# Side chains at the interface of a nanobody and a DUF1033 protein

The target is a DUF1033 family protein from Bacillaceae.

Target sequence: MENNWKVIITKSDVEPWWFFENWEEDIEKQWTCPTKEEAVEKFIEELKICKEKYPSIKHKNFTTVAFWNPEEIEFCVACDDDLQIYHGLILMENEKPLLIEGENSLLLEIQKLLKG

Starting nanobody, numbered sequentially rather than by an antibody scheme: EVQLVESGGGVVQPGGSLRLSCVASRINYKLPRMAWYRQTPGNQRDWLATIFARRGEFYADSVKGRFTVSRDNAKNTVYLQMNSLRPEDTALYYCRDDLRDYWGQGTLVTVSS

Predicted structure:
């Protein structure tokens, strides 16, 4: 029926692909897009911005991406340890990360950007 | 330099249980996010479980409900409790400092009748 495409930015002490209970509390920004193509274009736009902004990047299955600065650390008194802060970028389809299937130019551009 | 040392592997019957331990050997090393992996001959290491400092534990579908990861910060030790073991659980089991990418040497678990 109706599909729901979102691009989501998170800030958290874990990478965006874990989806802990109440992970939505870590959302800093999100866009709801009317089409898959618009969501992919927005995701690529934000991917480029974040790649320029942070020195470190990793991903899971291309559509959940973690960016970080190794110096951006938060001390957790309860843990007695420092926690790495991650800035997450997620391309969502119907409440799950979009699974890229088949081959097209969009996958190639995402791969190129993530391989760096 | 930290050393992670796994122990507790052995031979056990199907349906049995084992508890693995992973001890960090460096003074002032605080256990961060820790993970367990396993490896069978000829295959890549498979992720099993991760325990976070304050976020709890996550498990691979293949072990969910049978394996439990836990930590004892006072002993600088992470545990993997393995219940309802099956022959396909036979593997070399590794712990990993998931933040800094340090690995232990592995401990062998064999599930055989």
């Amino acid at each position: 029926m109706e599909n729901n495409w979102k691009v989501i930015i998170t800030k958290s002490d874990v990478e965006p692909w874990w989806f802990f209970e109440n992970w939505e509390e870590d959302i800093e920004k999100q866009w709801t897009c009317p089409t898959k193509e618009e969501a992919v274009e927005k995701f690529i736009e934000e991917l480029k911005i974040c790649k320029e902004k942070y020195p470190s990047i990793k991903h899971k299955n291309f559509t959940t991406v973690a960016f970080w600065n190794p110096e951006e650390i938060e001390f957790c008194v309860a843990c007695d340890d420092d926690l790495q802060i991650y800035h997450g970028l997620i391309l969502m389809e119907n409440e799950k990360p979009l699974l890229i299937e088949g081959e097209n130019s969009l996958l190639l551009e995402i791969q190129k950007l993530l391989k760096g | 330099e930290v050393q992670l040392v796994e122990s507790g592997g052995g031979v056990v019957q199907p349906g049995g249980s084992l508890r693995l331990s992973c001890v960090a050997s460096r003074i002032n090393y605080k256990l961060p996010r820790m993970a367990w992996y396993r490896q069978t001959p000829g295959n890549q290491r498979d992720w099993l479980a991760t325990i976070f400092a304050r976020r709890g534990e996550f498990y691979a579908d293949s072990v969910k409900g049978r394996f439990t990861v836990s930590r004892d910060n006072a002993k600088n030790t992470v545990y993997l409790q393995m219940n309802s073991l099956r022959p396909e659980d036979t593997a070399l089991y590794y712990c990993r400092d998931d933040l800094r990418d340090y690995w232990g040497q592995g401990t062998l678990v064999t599930v055989s009748s």

Nothing here is measured; every structure and every outcome is a computed prediction.

## CDR1 and CDR2 around the target's E15 and W18

Trial 1 is R33K+F52N, and its predicted binding, in a word, is worse. In the starting design, our first template, R33 in CDR1 forms a salt bridge with target E15 and a hydrogen bond to the backbone of target D13, but lies near the target's positively charged K58. F52 in CDR2 rests on a hydrophobic patch made of target V14, W18 and F20. The variant cannot be placed reliably on the target, and either swap could be responsible.

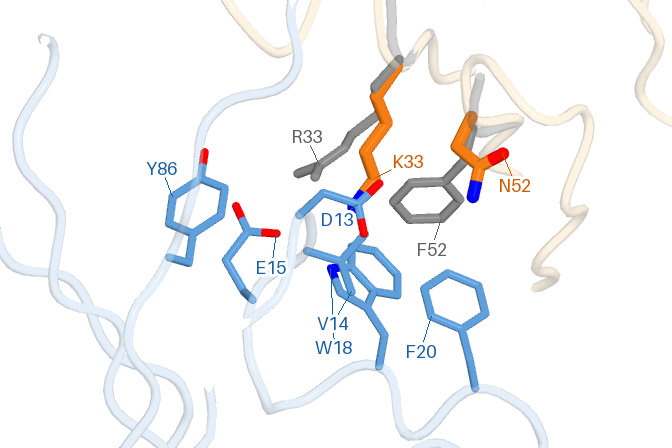
R33K+F52N laid onto the earlier pose, with old side chains gray, new ones orange and target residues, including E15, W18 and F20, blue. These views use one predicted model apiece and draw its polar contacts as dashes; the text counts only contacts that most of the models share.

Trial 2 makes F52V alone; the binder is now predicted to bind less readily. Again no dependable pose emerges. Valine is hydrophobic too, but probably too short to cover target V14, W18 and F20 as the ring does.

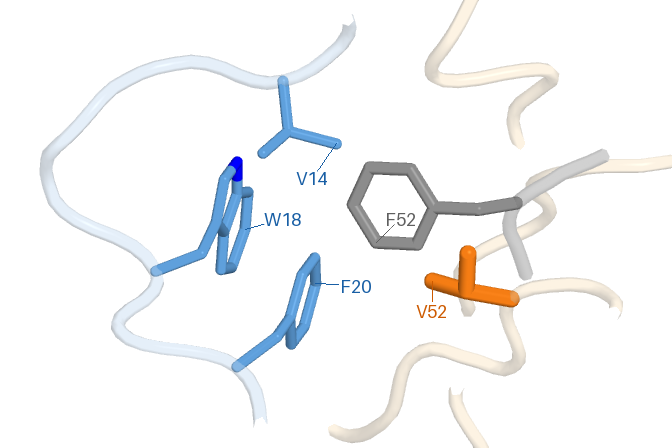
F52V beside target V14, W18 and F20.

Carrying N28T in trial 3, the binder is expected to attach more firmly. This CDR1 position has no lasting contact with the target before or after, so the contacts do not explain the gain. The variant becomes the template.

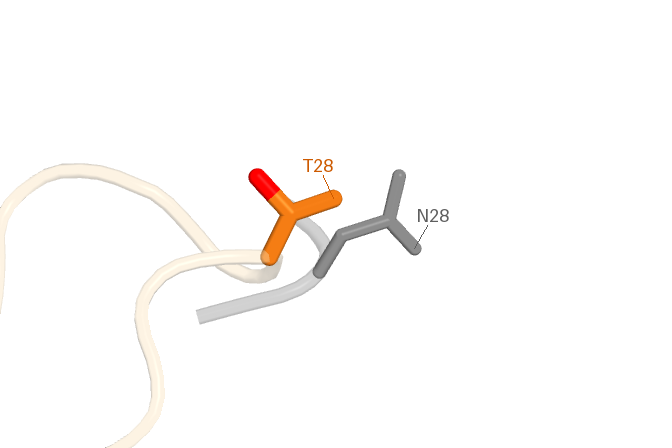
N28T, with no target residue near enough to draw.

In trial 4, the R33P+F52L form is predicted to perform worse than the template, and its pose is uncertain. Proline cannot form the salt bridge to target E15, and leucine offers no aromatic face to target W18 and F20. Either loss might matter.

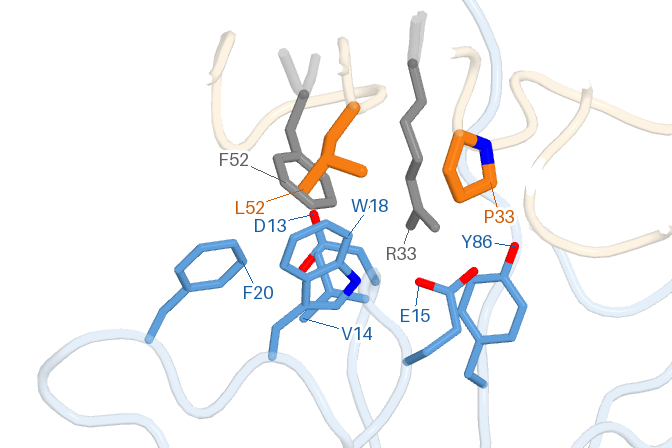
R33P+F52L near target V14, E15, W18 and F20.

Trial 5 gives the R33Y variant: it is computed to bind far worse, with no reliable pose. Tyrosine gives up the charge that pairs with target E15, and its rigid, bulky ring may fit poorly where a flexible chain sits.

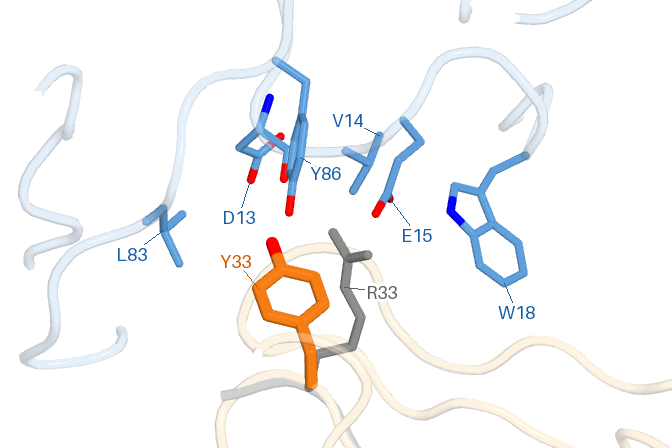
R33Y laid onto the earlier pose, near target D13, E15, W18 and Y86.

Trial 6 is A53V+F58R, both in CDR2, and the one-word prediction is better. A53 touches target C79, while the larger valine also reaches target L83. R58 lies against target W18 and F20 as phenylalanine does, a reminder that arginine's flat, charged end suits aromatic rings. The trial does not separate the swaps, and both enter the template.

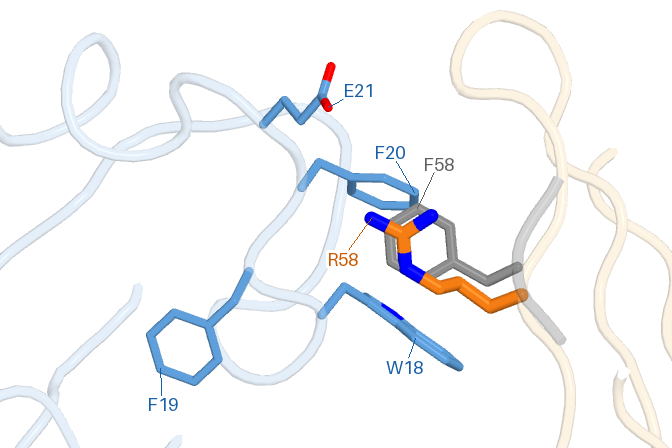
F58R beside target W18, F19, F20 and E21.

Trial 7 makes R33Q; the modelled binder now binds far more readily. The salt bridge to target E15 becomes a hydrogen bond, the like-charge pairing with target K58 disappears, and binder T50 gains contact with target W18. Glutamine plausibly succeeds by keeping the polar partner while shedding the repulsion. Neutrality alone is not enough, as tyrosine shows. Q33 joins the template.

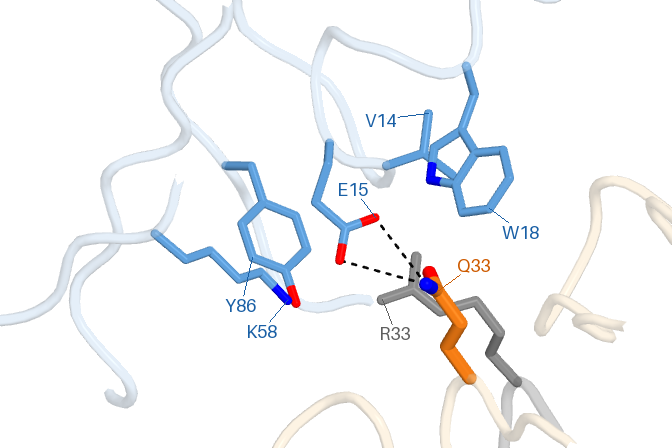
R33Q with target E15, W18 and K58.

With T28N+R58M in trial 8, the binder is expected to attach about as firmly as the template, which stays unchanged. Binder position 28 still makes no steady contact. M58 loses arginine's hydrogen bond to the backbone of target W18 but keeps the packing against W18 and F20, suggesting that this bond is dispensable.

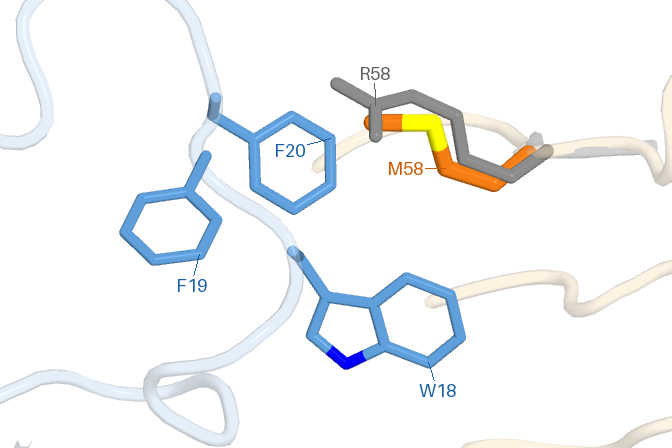
R58M beside target W18, F19 and F20.

## The loops facing the target's C79 to Y86

In trial 9, the P32N+R58I form is predicted to perform on a par with the template. P32 in CDR1 has no steady partner, whereas N32 hydrogen-bonds to target D81 and the backbone of D82. I58 keeps the packing on target W18 and F20 without the backbone bond.

Elsewhere, binder K30 pairs with target D81 and binder R54 touches target L83, but binder D98 comes near the similarly negative target E15. Gains and costs may cancel, and neither swap is kept.

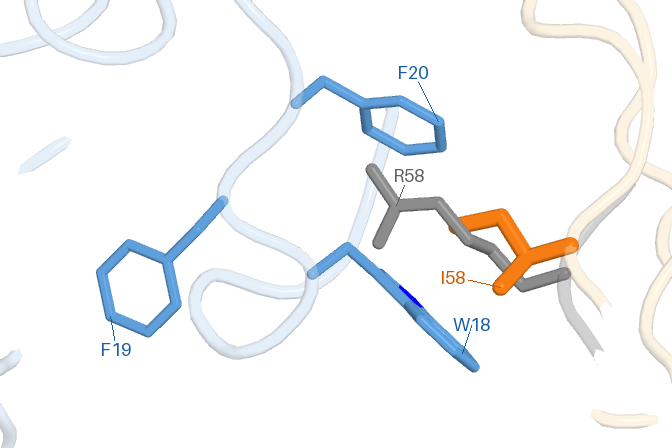
R58I beside target W18, F19 and F20.

Trial 10 gives the T50V+R54N variant: it is computed to bind worse. These CDR2 positions keep their packing, V50 against target W18 and N54 against target C79. The visible loss is the salt bridge from R54 to target D13, a likely cause, although neither swap is tested alone.

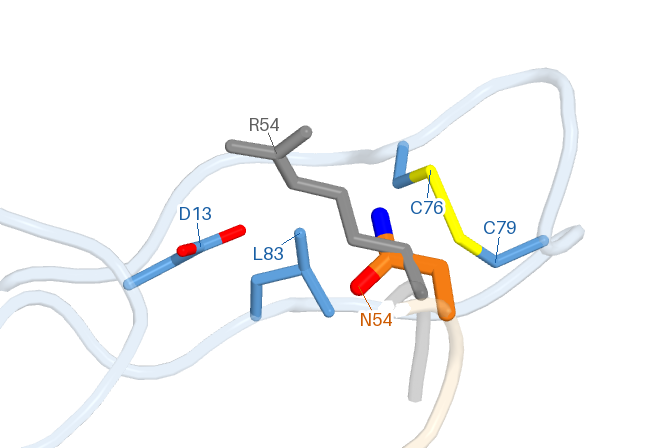
R54N with target D13, C76, C79 and L83.

Trial 11 is P32G+L99Y, and its predicted binding comes down to one word: better. In CDR3, L99 touches only target Q84. Y99 lies against target L83, Q84 and Y86 and hydrogen-bonds to the backbone of D82 and Q84. Tyrosine's broad ring and polar groups seem well suited to this strand.

G32 adds a backbone hydrogen bond to target D81, perhaps because glycine has the flexibility and amide hydrogen that proline lacks. Binder K30 also gains packing on target F75 and D82 and a salt bridge with D80. Both swaps enter the template, their separate shares unknown.

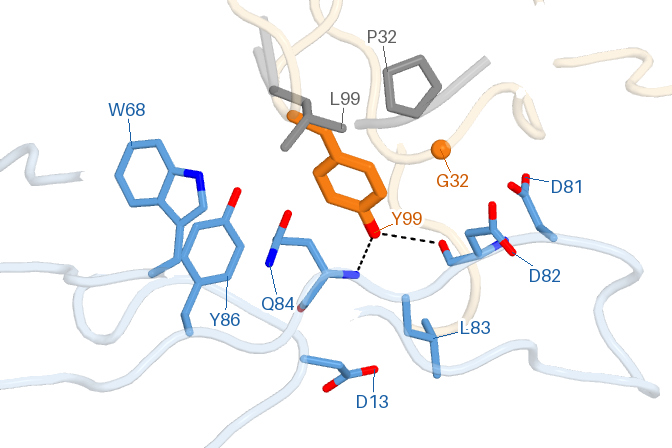
P32G+L99Y with target D81, D82, L83, Q84 and Y86.

Trial 12 makes K30Y in CDR1; the binder is predicted to bind much as before. The salt bridge with target D80 gives way to packing against it, while contacts with target F75, D81 and D82 persist. The ring's surface apparently makes up for the lost charge pair. The template keeps K30.

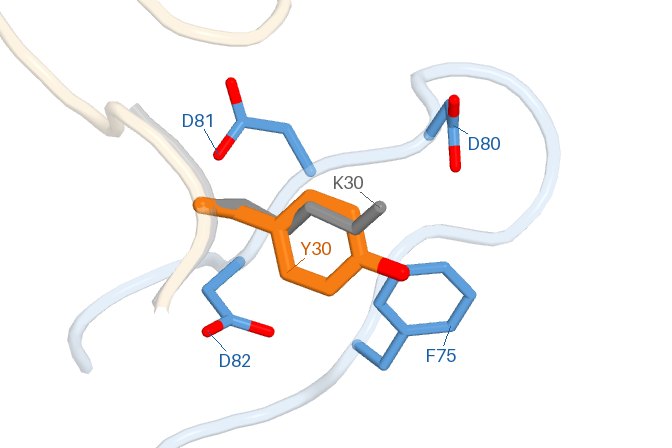
K30Y beside target F75, D80, D81 and D82.

Carrying L31F+Y99H in trial 13, the binder is expected to attach far less firmly. In CDR1, the backbone of L31 hydrogen-bonds to target D81, which F31 only grazes. H99 touches target W68 and Q84 and hydrogen-bonds to Q84, but loses tyrosine's contacts with target D82, L83 and Y86.

Binder K30 also lets go of target F75, D80 and D82, while the backbone of binder D98 gains a bond to target K58. With two loops disturbed, neither swap takes the blame alone.

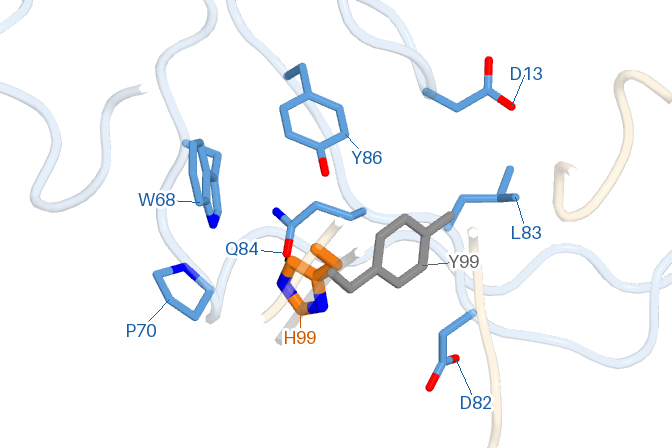
Y99H with target W68, D82, L83, Q84 and Y86.

In trial 14, the R58F+Y99L form is predicted to perform far worse than the template. Both swaps restore starting residues. F58 touches target W18 but not F20, and L99 touches target W68 and Q84 without tyrosine's bonds to the strand. Binder K30 leaves target F75 and binder R54 leaves target C79. A new bond from binder N73 to the backbone of C79 evidently does not compensate.

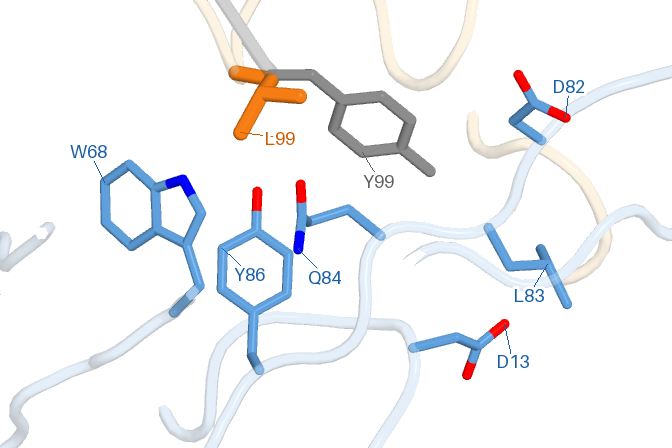
Y99L with target W68, D82, L83, Q84 and Y86.

Trial 15 gives the Y99P variant: it is computed to bind worse. P99 touches target Q84 and makes a backbone hydrogen bond to target W68, but the bonds to the strand's backbone and the packing on target L83 and Y86 are gone. This single swap is the cleanest evidence that tyrosine matters here.

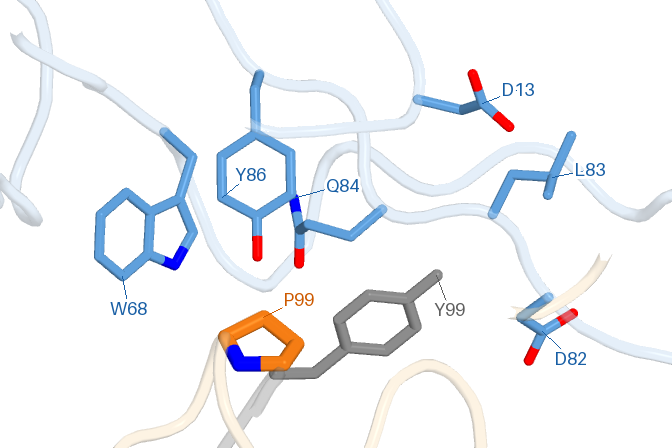
Y99P with target W68, L83, Q84 and Y86.

Trial 16 is T50L+Y99K, and the prediction, in brief, is far worse. Although larger than threonine, L50 only brushes target W18. K99 trades tyrosine's contacts for the same ones proline makes. Binder K30 also loses its packing on target F75 and D81, and binder R55 its salt bridge with target D26, so the damage seems to spread beyond the swapped positions.

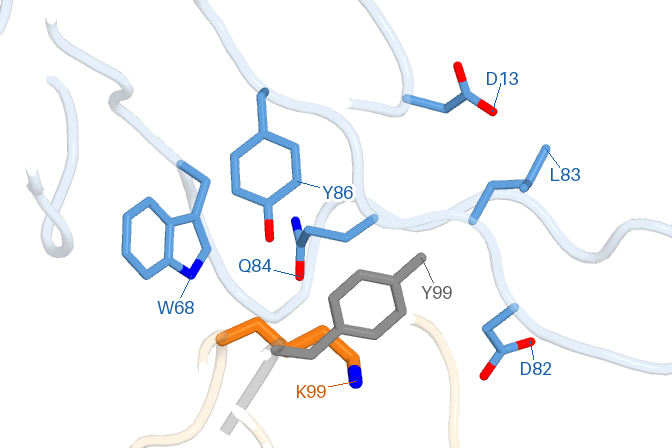
Y99K with target W68, L83, Q84 and Y86.

## Positions facing the target's E15 and C79

Trial 17 makes Q33R+V53Y; the modelled binder now binds far less readily. R33 regains the salt bridge with target E15, along with the unfavorable closeness to target K58. Y53 keeps valine's packing on target C79, D81 and L83 and adds a hydrogen bond to D81.

Binder K30 trades its packing on target F75, D81 and D82 for a bond to the backbone of C79. Binder R54 gains a salt bridge with target E74, and binder R58 a bond to the backbone of target W18. Extra polar contacts thus guarantee nothing. Trial 7 makes R33 the natural suspect, though Y53 may contribute.

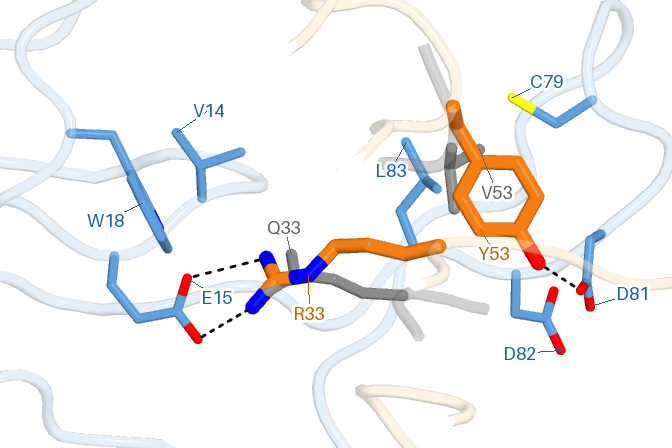
Q33R+V53Y with target E15, C79, D81 and L83.

## The whole interface

The best design is the template from trial 11, carrying N28T+P32G+R33Q+A53V+F58R+L99Y. It is predicted to bind far better than the start, and its interface is modelled with confidence.

Final sequence: EVQLVESGGGVVQPGGSLRLSCVASRITYKLGQMAWYRQTPGNQRDWLATIFVRRGERYADSVKGRFTVSRDNAKNTVYLQMNSLRPEDTALYYCRDDYRDYWGQGTLVTVSS

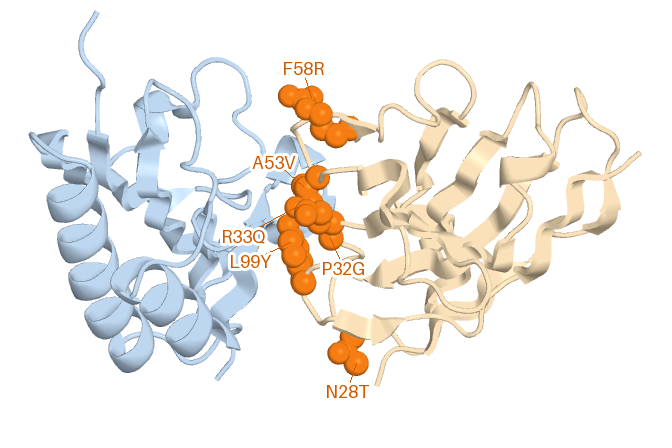
The final complex, with the target pale blue, the binder pale orange and side chains that differ from the start as orange spheres.

Over the target's V14, W18 and F20, the predictions favor broad packing: an aromatic F52 on the binder, supported by W47, T50 and a residue at 58 that reaches both target rings. Arginine does so, and methionine and isoleucine appear tolerated in paired swaps. Binder R54 and R55 supply positive charge for target D13, and R55 also for D26. At binder position 33, near both target E15 and K58, neutral, polar glutamine is preferred.

Along the target's C79 to Y86, the predictions favor tyrosine at binder position 99, together with valine at 53 and a CDR1 backbone that reaches target D81 through L31 and G32. The binder's framework R71 and N73 also engage D81, and its position 30 accepts lysine or tyrosine. The predictions argue against shrinking binder F52, placing arginine or tyrosine at 33, replacing Y99 and, less certainly, removing the charge at 54.